# Reshaping a nanobody against an S4 domain protein

An arginine stands on a strand in the site we are looking at, with a positive charge at its tip and a long stem that other side chains can lie against. It belongs to our target, an RNA-binding S4 domain-containing protein from Paracoccus, and our binder is a nanobody. Every structure and every effect on binding here comes from a prediction model, with nothing measured at the bench.

Here is the target: MVETIRLDRWLCHARVFKTRSLAADRIAAGGIRVNGVPCRKPGQELRPGDVVTAAVPGGVRSLRMRAPGARRGPPAEARLLYDDLDAPAGDGAPAAPWPDEDED

And here is the starting nanobody: QVQLQESGGGLVQPGGSLRLSCTASESLSSFHNMGWYRQISGKERELVARIFIRSGVTDYSDSVKGRFTITRDNTKNTVYLQMNSLKRGDTAVYYCNALGVEGYVFQDIWGQGTQVTVSS

This is the structural model for those sequences.
């Protein structure tokens, strides 16, 4: 069985956006791509292995989904939900590739 | 203003090889990722391969894994797609793409497209 989750919820669990509502707004505005394709549907179903690309303050982030997660937890828990495709080789877990979590 | 110049397409027999090139008019570091999409006749444009510029990580569609390899040369502002073991199903127009962002809006830059035809 493959665990799936709505795009807007996953972006919140992964701490890409502070709230699910903000994630939904950004998706509708065209700031999200799934597997290289623009996605404007907040309810788009994600599966492990899908690549989500997000336009955020400070640039663009691409994350390969590993798991849906149970909740929006602290940063260490959130980092377990994805592989960061922009991270330099040999990256340590504590690096914060995102500009600022409070920009919401 | 940023331009992508593609080359390398053509006609090849099944099992053959081709190498596509895409040269950007500015440094590759200006982009988040670069790569190739293709449009098979009667189908929507689909991702083939891309490289994330900062990390060097590559991403391939399942249909080309093991047969295609994307590489880059930062000193020439160029990405390459080596296509081996070509099949008739690979026949398509191949488009180079570079992805950037301005503000919170994605900025796609597309090449003109290069025909690849696999036929005996």

Numbering runs sequentially along each chain, without an antibody scheme. That arginine is target R33, and it pairs with D108 in the binder's CDR3, while CDR1 and CDR2 meet the target around S62 and L85. Each mutant is built on the current lead, the best design so far, beginning with this one.

## F52->R + D59->N

We begin in CDR2 with F52->R + D59->N, and predicted affinity falls sharply. In the current lead, F52 rests against target S62 and L85, and D59 forms a salt bridge with target R64. The mutant cannot be placed reliably. Removing an acid and adding a base near a target arginine plausibly hurts, though we cannot separate the substitutions.

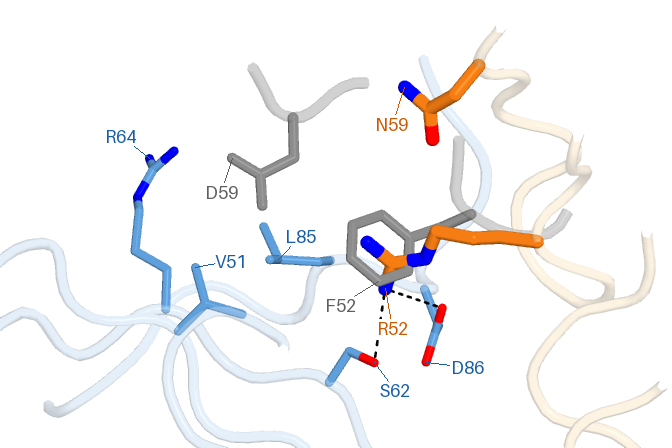
F52->R + D59->N near target S62, R64 and L85, with old side chains gray, new ones orange and target residues blue. Only one of the repeated predictions is pictured each time, with dashes for its possible hydrogen bonds; the description keeps to bonds found in a majority of the models.

## R50->L + F106->W

With R50->L + F106->W, predicted affinity falls. F106, in CDR3, lies on a patch made of target G31, I32, R33, T53, A54, A55 and V60. Tryptophan adds a hydrogen bond to the backbone of target G30 but loses I32 and R33, so the larger ring may fit less well. In CDR2, R50 grazes target N35, G36, V51 and T53, whereas leucine grazes only G36. Binder F52 picks up target V51, without rescuing the pair.

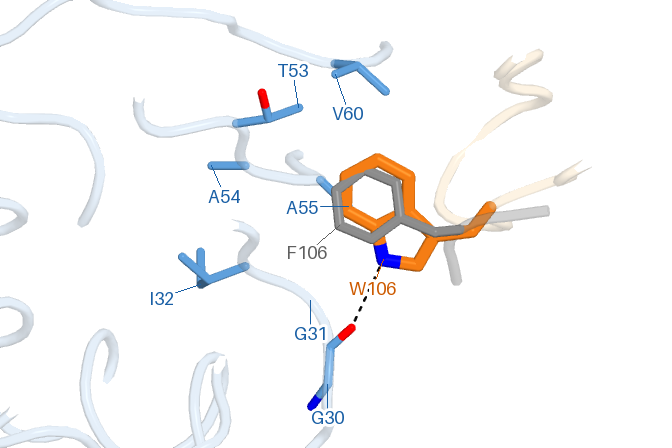
F106->W beside target G30, G31, I32, T53 and V60.

## S55->N + F106->V

Predicted affinity also falls for S55->N + F106->V. In CDR2, asparagine keeps the serine's hydrogen bond to the backbone of target L85 and adds one to that of A87. The small valine, however, retains only target R33 from the whole patch. Meanwhile, target D86 gains a salt bridge with binder R54 and loses its hydrogen bond with binder H32. The lost packing seems the likeliest cost.

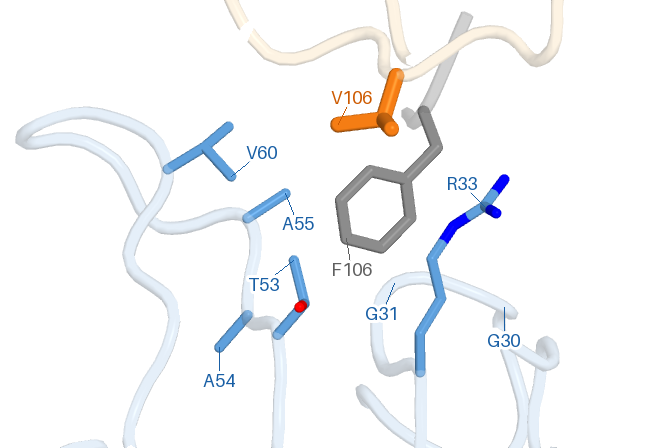
F106->V with target G31, R33, T53, A55 and V60.

## Y104->F + F106->Y

Now take Y104->F + F106->Y, both in CDR3: predicted affinity falls. Position 104 keeps target V56 and P57 but lets go of R26. The new Y106 hydrogen-bonds to the target backbone at G31, T53 and A55, while giving up I32 and A54. Elsewhere, framework Y37 settles against target G36, and binder H32 loses its bond to target S62. Added hydrogen bonds, you see, need not mean a gain overall.

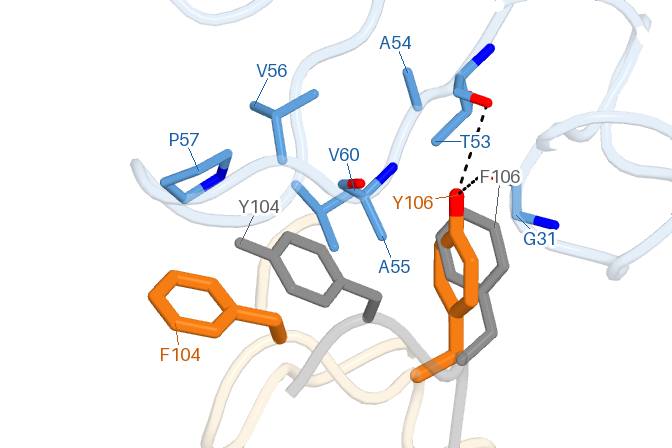
Y104->F + F106->Y with target G31, T53, A55, V56 and P57.

## R50->K

On its own, R50->K makes predicted affinity fall. The arginine only brushes target N35, G36, V51 and T53, and lysine has no consistent partner there. Since the charge is unchanged, arginine's reach or flat head group may matter, but such faint contacts explain little.

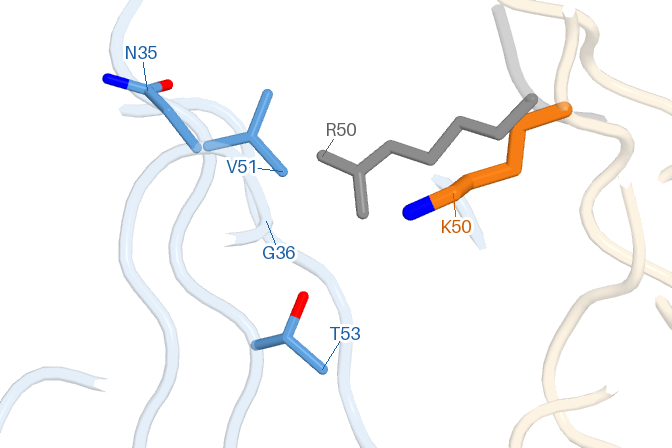
R50->K near target N35, G36, V51 and T53.

## H32->V + L99->D

H32->V + L99->D brings a steep fall in predicted affinity. H32, in CDR1, lies against target V60 and R61 and hydrogen-bonds to S62 and D86, while L99, in CDR3, skims target R33 and T53. No dependable complex emerges for the mutant. Valine's side chain cannot make those hydrogen bonds, and aspartate may be costly to bury, so either could be responsible.

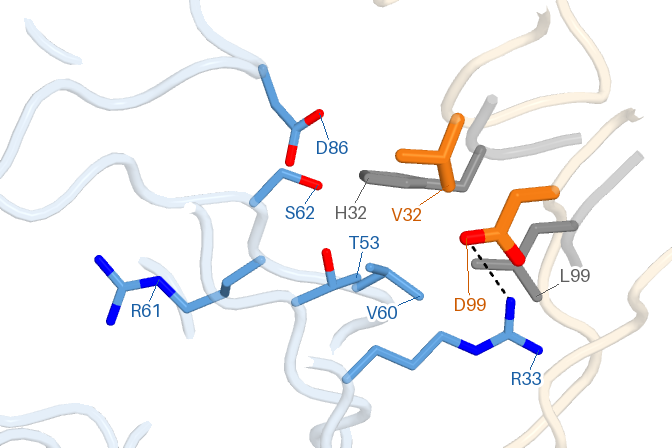
H32->V + L99->D with target R33, T53, V60, S62 and D86.

## R54->Y + S55->Y

For R54->Y + S55->Y in CDR2, predicted affinity falls a long way. Position 54 loses its faint contact with target D86. Y55 lies along target D86, A87 and P88, but the serine's bond to the L85 backbone is gone, as is the bond from binder H32 to target S62. Perhaps bulky rings are a poor trade for polar contacts along this loop.

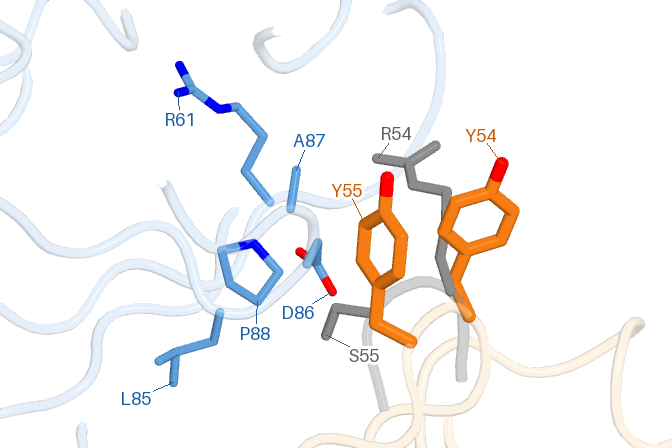
R54->Y + S55->Y beside target L85, D86, A87 and P88.

## R54->K + V57->I

For R54->K + V57->I, also in CDR2, predicted affinity rises. Lysine, like the arginine before it, only skims target D86. Isoleucine, a carbon larger than valine, turns a glancing contact with target L85 into real packing, although binder H32 loses its bond to target S62. The closer hydrophobic fit is a reasonable explanation, but neither substitution is tested alone. Both go forward in the current lead.

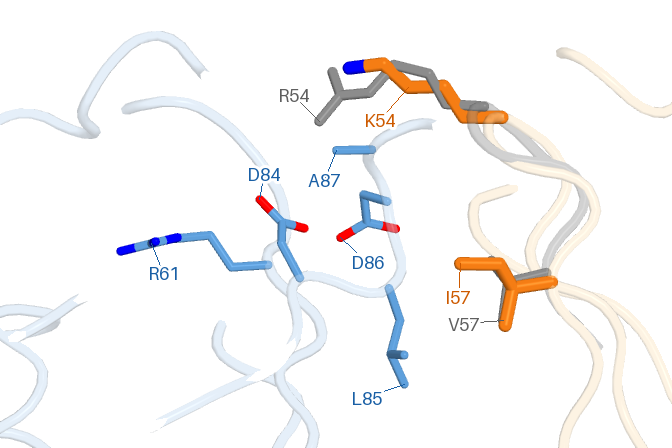
R54->K + V57->I beside target D84, L85, D86 and A87.

## D108->E

Predicted affinity rises with D108->E in CDR3. Both acids form a salt bridge with target R33, so glutamate's extra length may simply let it meet the arginine more comfortably. Binder S55 also registers packing against target A87, a contact seen at the start that seems to come and go. E108 joins K54 and I57 in the current lead.

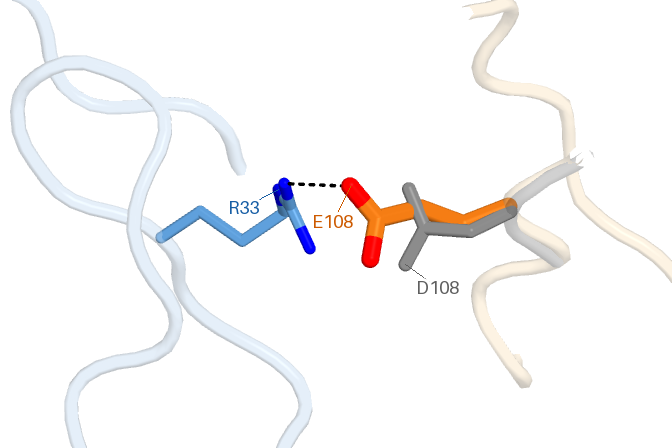
D108->E with target R33.

## H32->N + F52->T

A large fall in predicted affinity follows H32->N + F52->T. In the current lead, H32 again bonds to both target S62 and D86, whereas asparagine keeps only the packing on V60. T52 bonds to target D86 but abandons S62 and L85. The whole nanobody shifts: its Y37 bonds to target R33, its I57 meets target D86 and A87, and its S55 comes away from that loop. The original rings may together hold the binder in register.

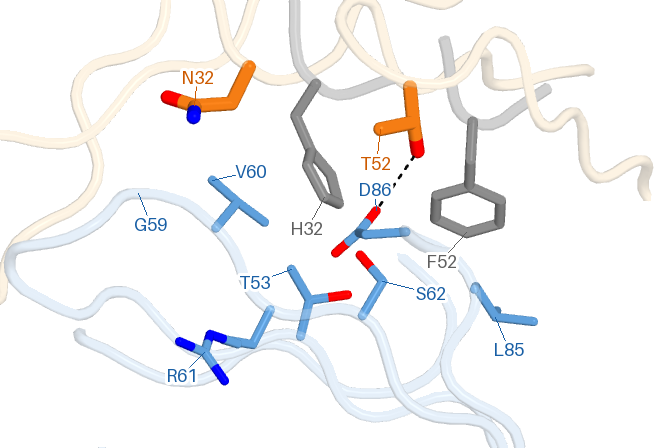
H32->N + F52->T with target V60, S62, L85 and D86.

## F106->Y

Here is F106->Y by itself, and predicted affinity falls. Tyrosine again bonds to the target backbone at G31, T53 and A55 and again loses I32 and A54, while binder S55 slips off target A87. This time we can pin the result on one added hydroxyl. Presumably its bonds do not repay the cost of shedding water and disturbing the ring's fit.

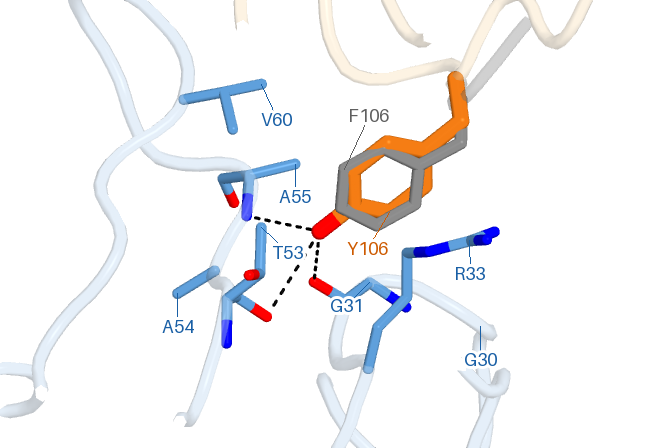
F106->Y among target G31, R33, T53, A54 and A55.

## F106->M

With F106->M, predicted affinity falls heavily. Methionine keeps target R33, A55 and V60 but leaves G31, I32, T53 and A54. Being hydrophobic is apparently not enough, as a flexible chain covers less of this surface than a flat ring.

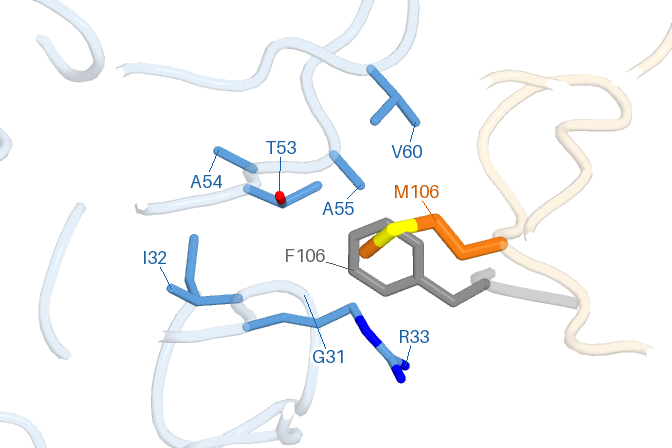
F106->M among target G31, I32, R33, A55 and V60.

## R50->I + F106->L

Combine R50->I + F106->L, and predicted affinity falls far below that of the current lead. The mutant has no trustworthy placement, so we have no new contacts to read. It lacks both the arginine near target G36 and the ring over the strands, and either loss could contribute.

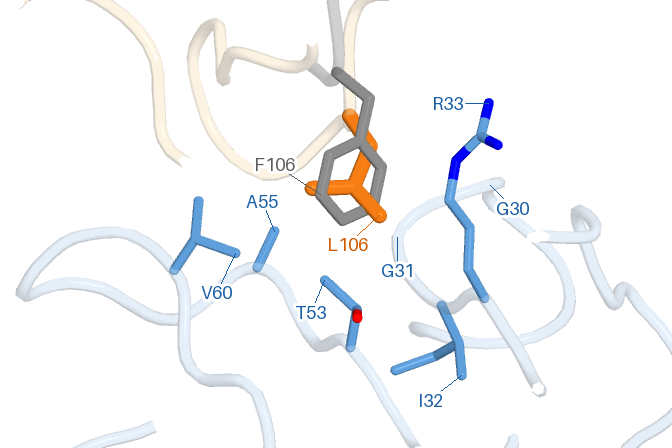
F106->L with target G31, I32, R33, T53 and V60.

## F106->I

Predicted affinity falls sharply for F106->I. This substitution alone leaves the model unsure where the nanobody sits. Isoleucine branches close to the backbone and probably cannot span the patch from target G31 to V60 as phenylalanine does.

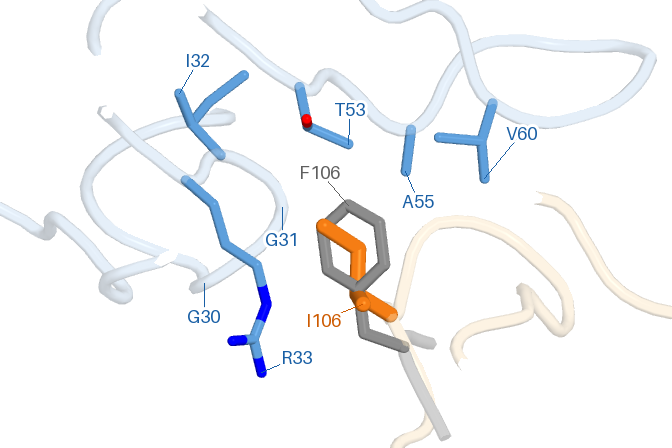
F106->I with target G31, I32, R33, A55 and V60.

## H32->K + F106->R

The mutant H32->K + F106->R shows a large fall in predicted affinity. No convincing bound arrangement appears. Lysine replaces the histidine that bonds to target S62 and D86, and arginine would bring positive charge onto a largely nonpolar patch beside target R33. Both are plausible liabilities.

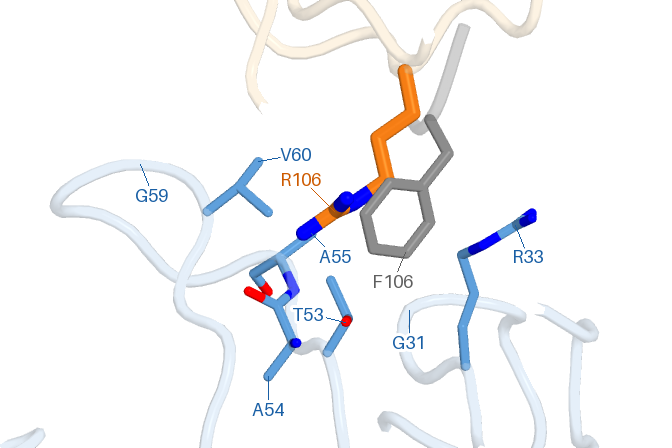
F106->R, laid onto the earlier design's pose, with target G31, R33, T53 and V60.

## F52->P

When we make F52->P, predicted affinity falls steeply. The ring that lies on target S62 and L85 is gone, and the binding position becomes uncertain. Proline also restricts the backbone, so a distorted CDR2 could matter as much as the missing packing.

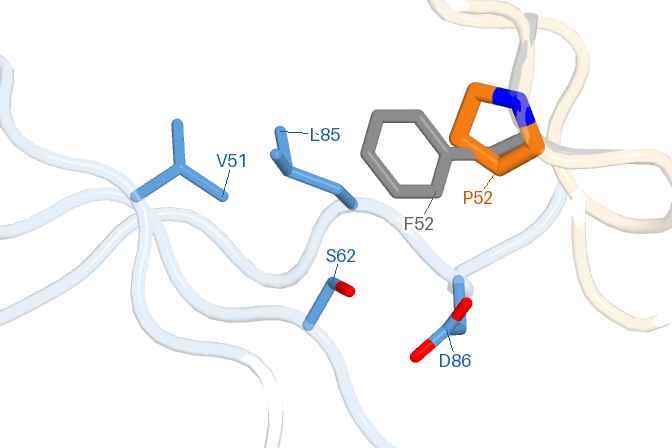
F52->P, laid onto the earlier design's pose, with target V51, S62, L85 and D86.

## G100->S + Y104->L

With G100->S + Y104->L in CDR3, predicted affinity rises. Position 100 makes no lasting contact with the target before or after, and leucine rests on target V56 and P57 just as tyrosine does in the current lead. The contacts therefore do not explain the gain. Serine might steady the loop, or leucine might suit those nonpolar partners. Both substitutions are kept.

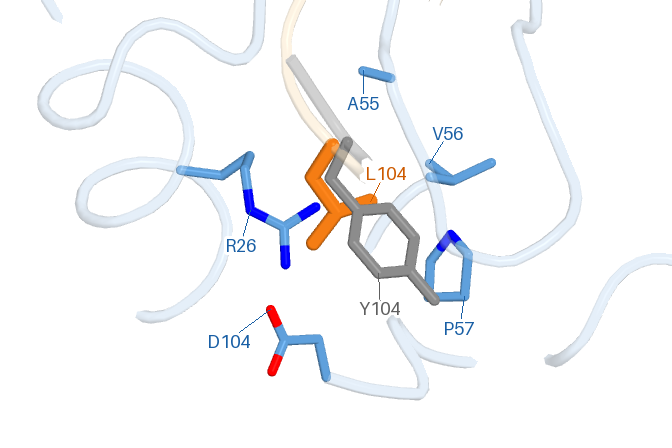
Y104->L near target R26, A55, V56 and P57.

## The resulting nanobody and what the target wants

The best design overall carries R54->K + V57->I + G100->S + Y104->L + D108->E. Its predicted affinity is far above that of the start, and its interface is modelled with confidence.

Here is its sequence: QVQLQESGGGLVQPGGSLRLSCTASESLSSFHNMGWYRQISGKERELVARIFIKSGITDYSDSVKGRFTITRDNTKNTVYLQMNSLKRGDTAVYYCNALSVEGLVFQEIWGQGTQVTVSS

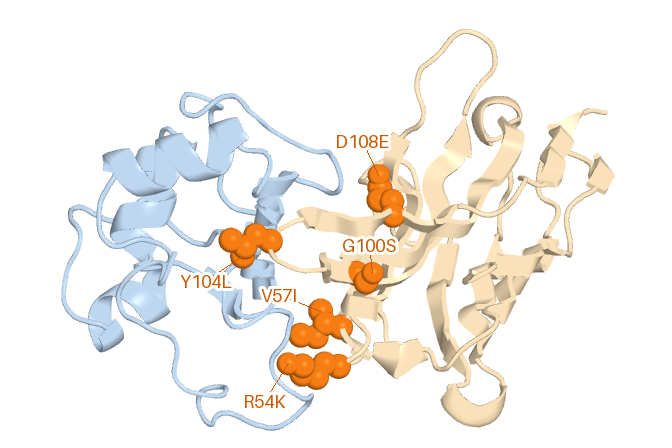
The whole final complex, with the target pale blue, the binder pale orange and side chains that differ from the start as orange spheres.

So what do the predictions favor? Most clearly, they favor phenylalanine at binder position 106, spread over the target's strands beside R33. They also favor keeping H32 for hydrogen bonds to target S62 and D86, F52 against target S62 and L85, and a small polar residue at 55 for the target's L85 backbone, though most of that evidence comes from paired substitutions. Binder R50 is worth keeping despite its faint contacts.

Around that core, the favored design meets the target's arginines with acids: glutamate in preference to aspartate at binder 108 for R33, and binder D59, never changed alone, for R64. It meets nonpolar spots with aliphatic side chains, I57 on target L85 and L104 on target V56 and P57, each introduced alongside another substitution.

The predictions argue against proline at binder 52, paired tyrosines at 54 and 55, and combinations that put positive charge at 32, 52 or 106. Above all, they argue against trading the plain ring at 106 for an aliphatic chain or for extra hydrogen bonds.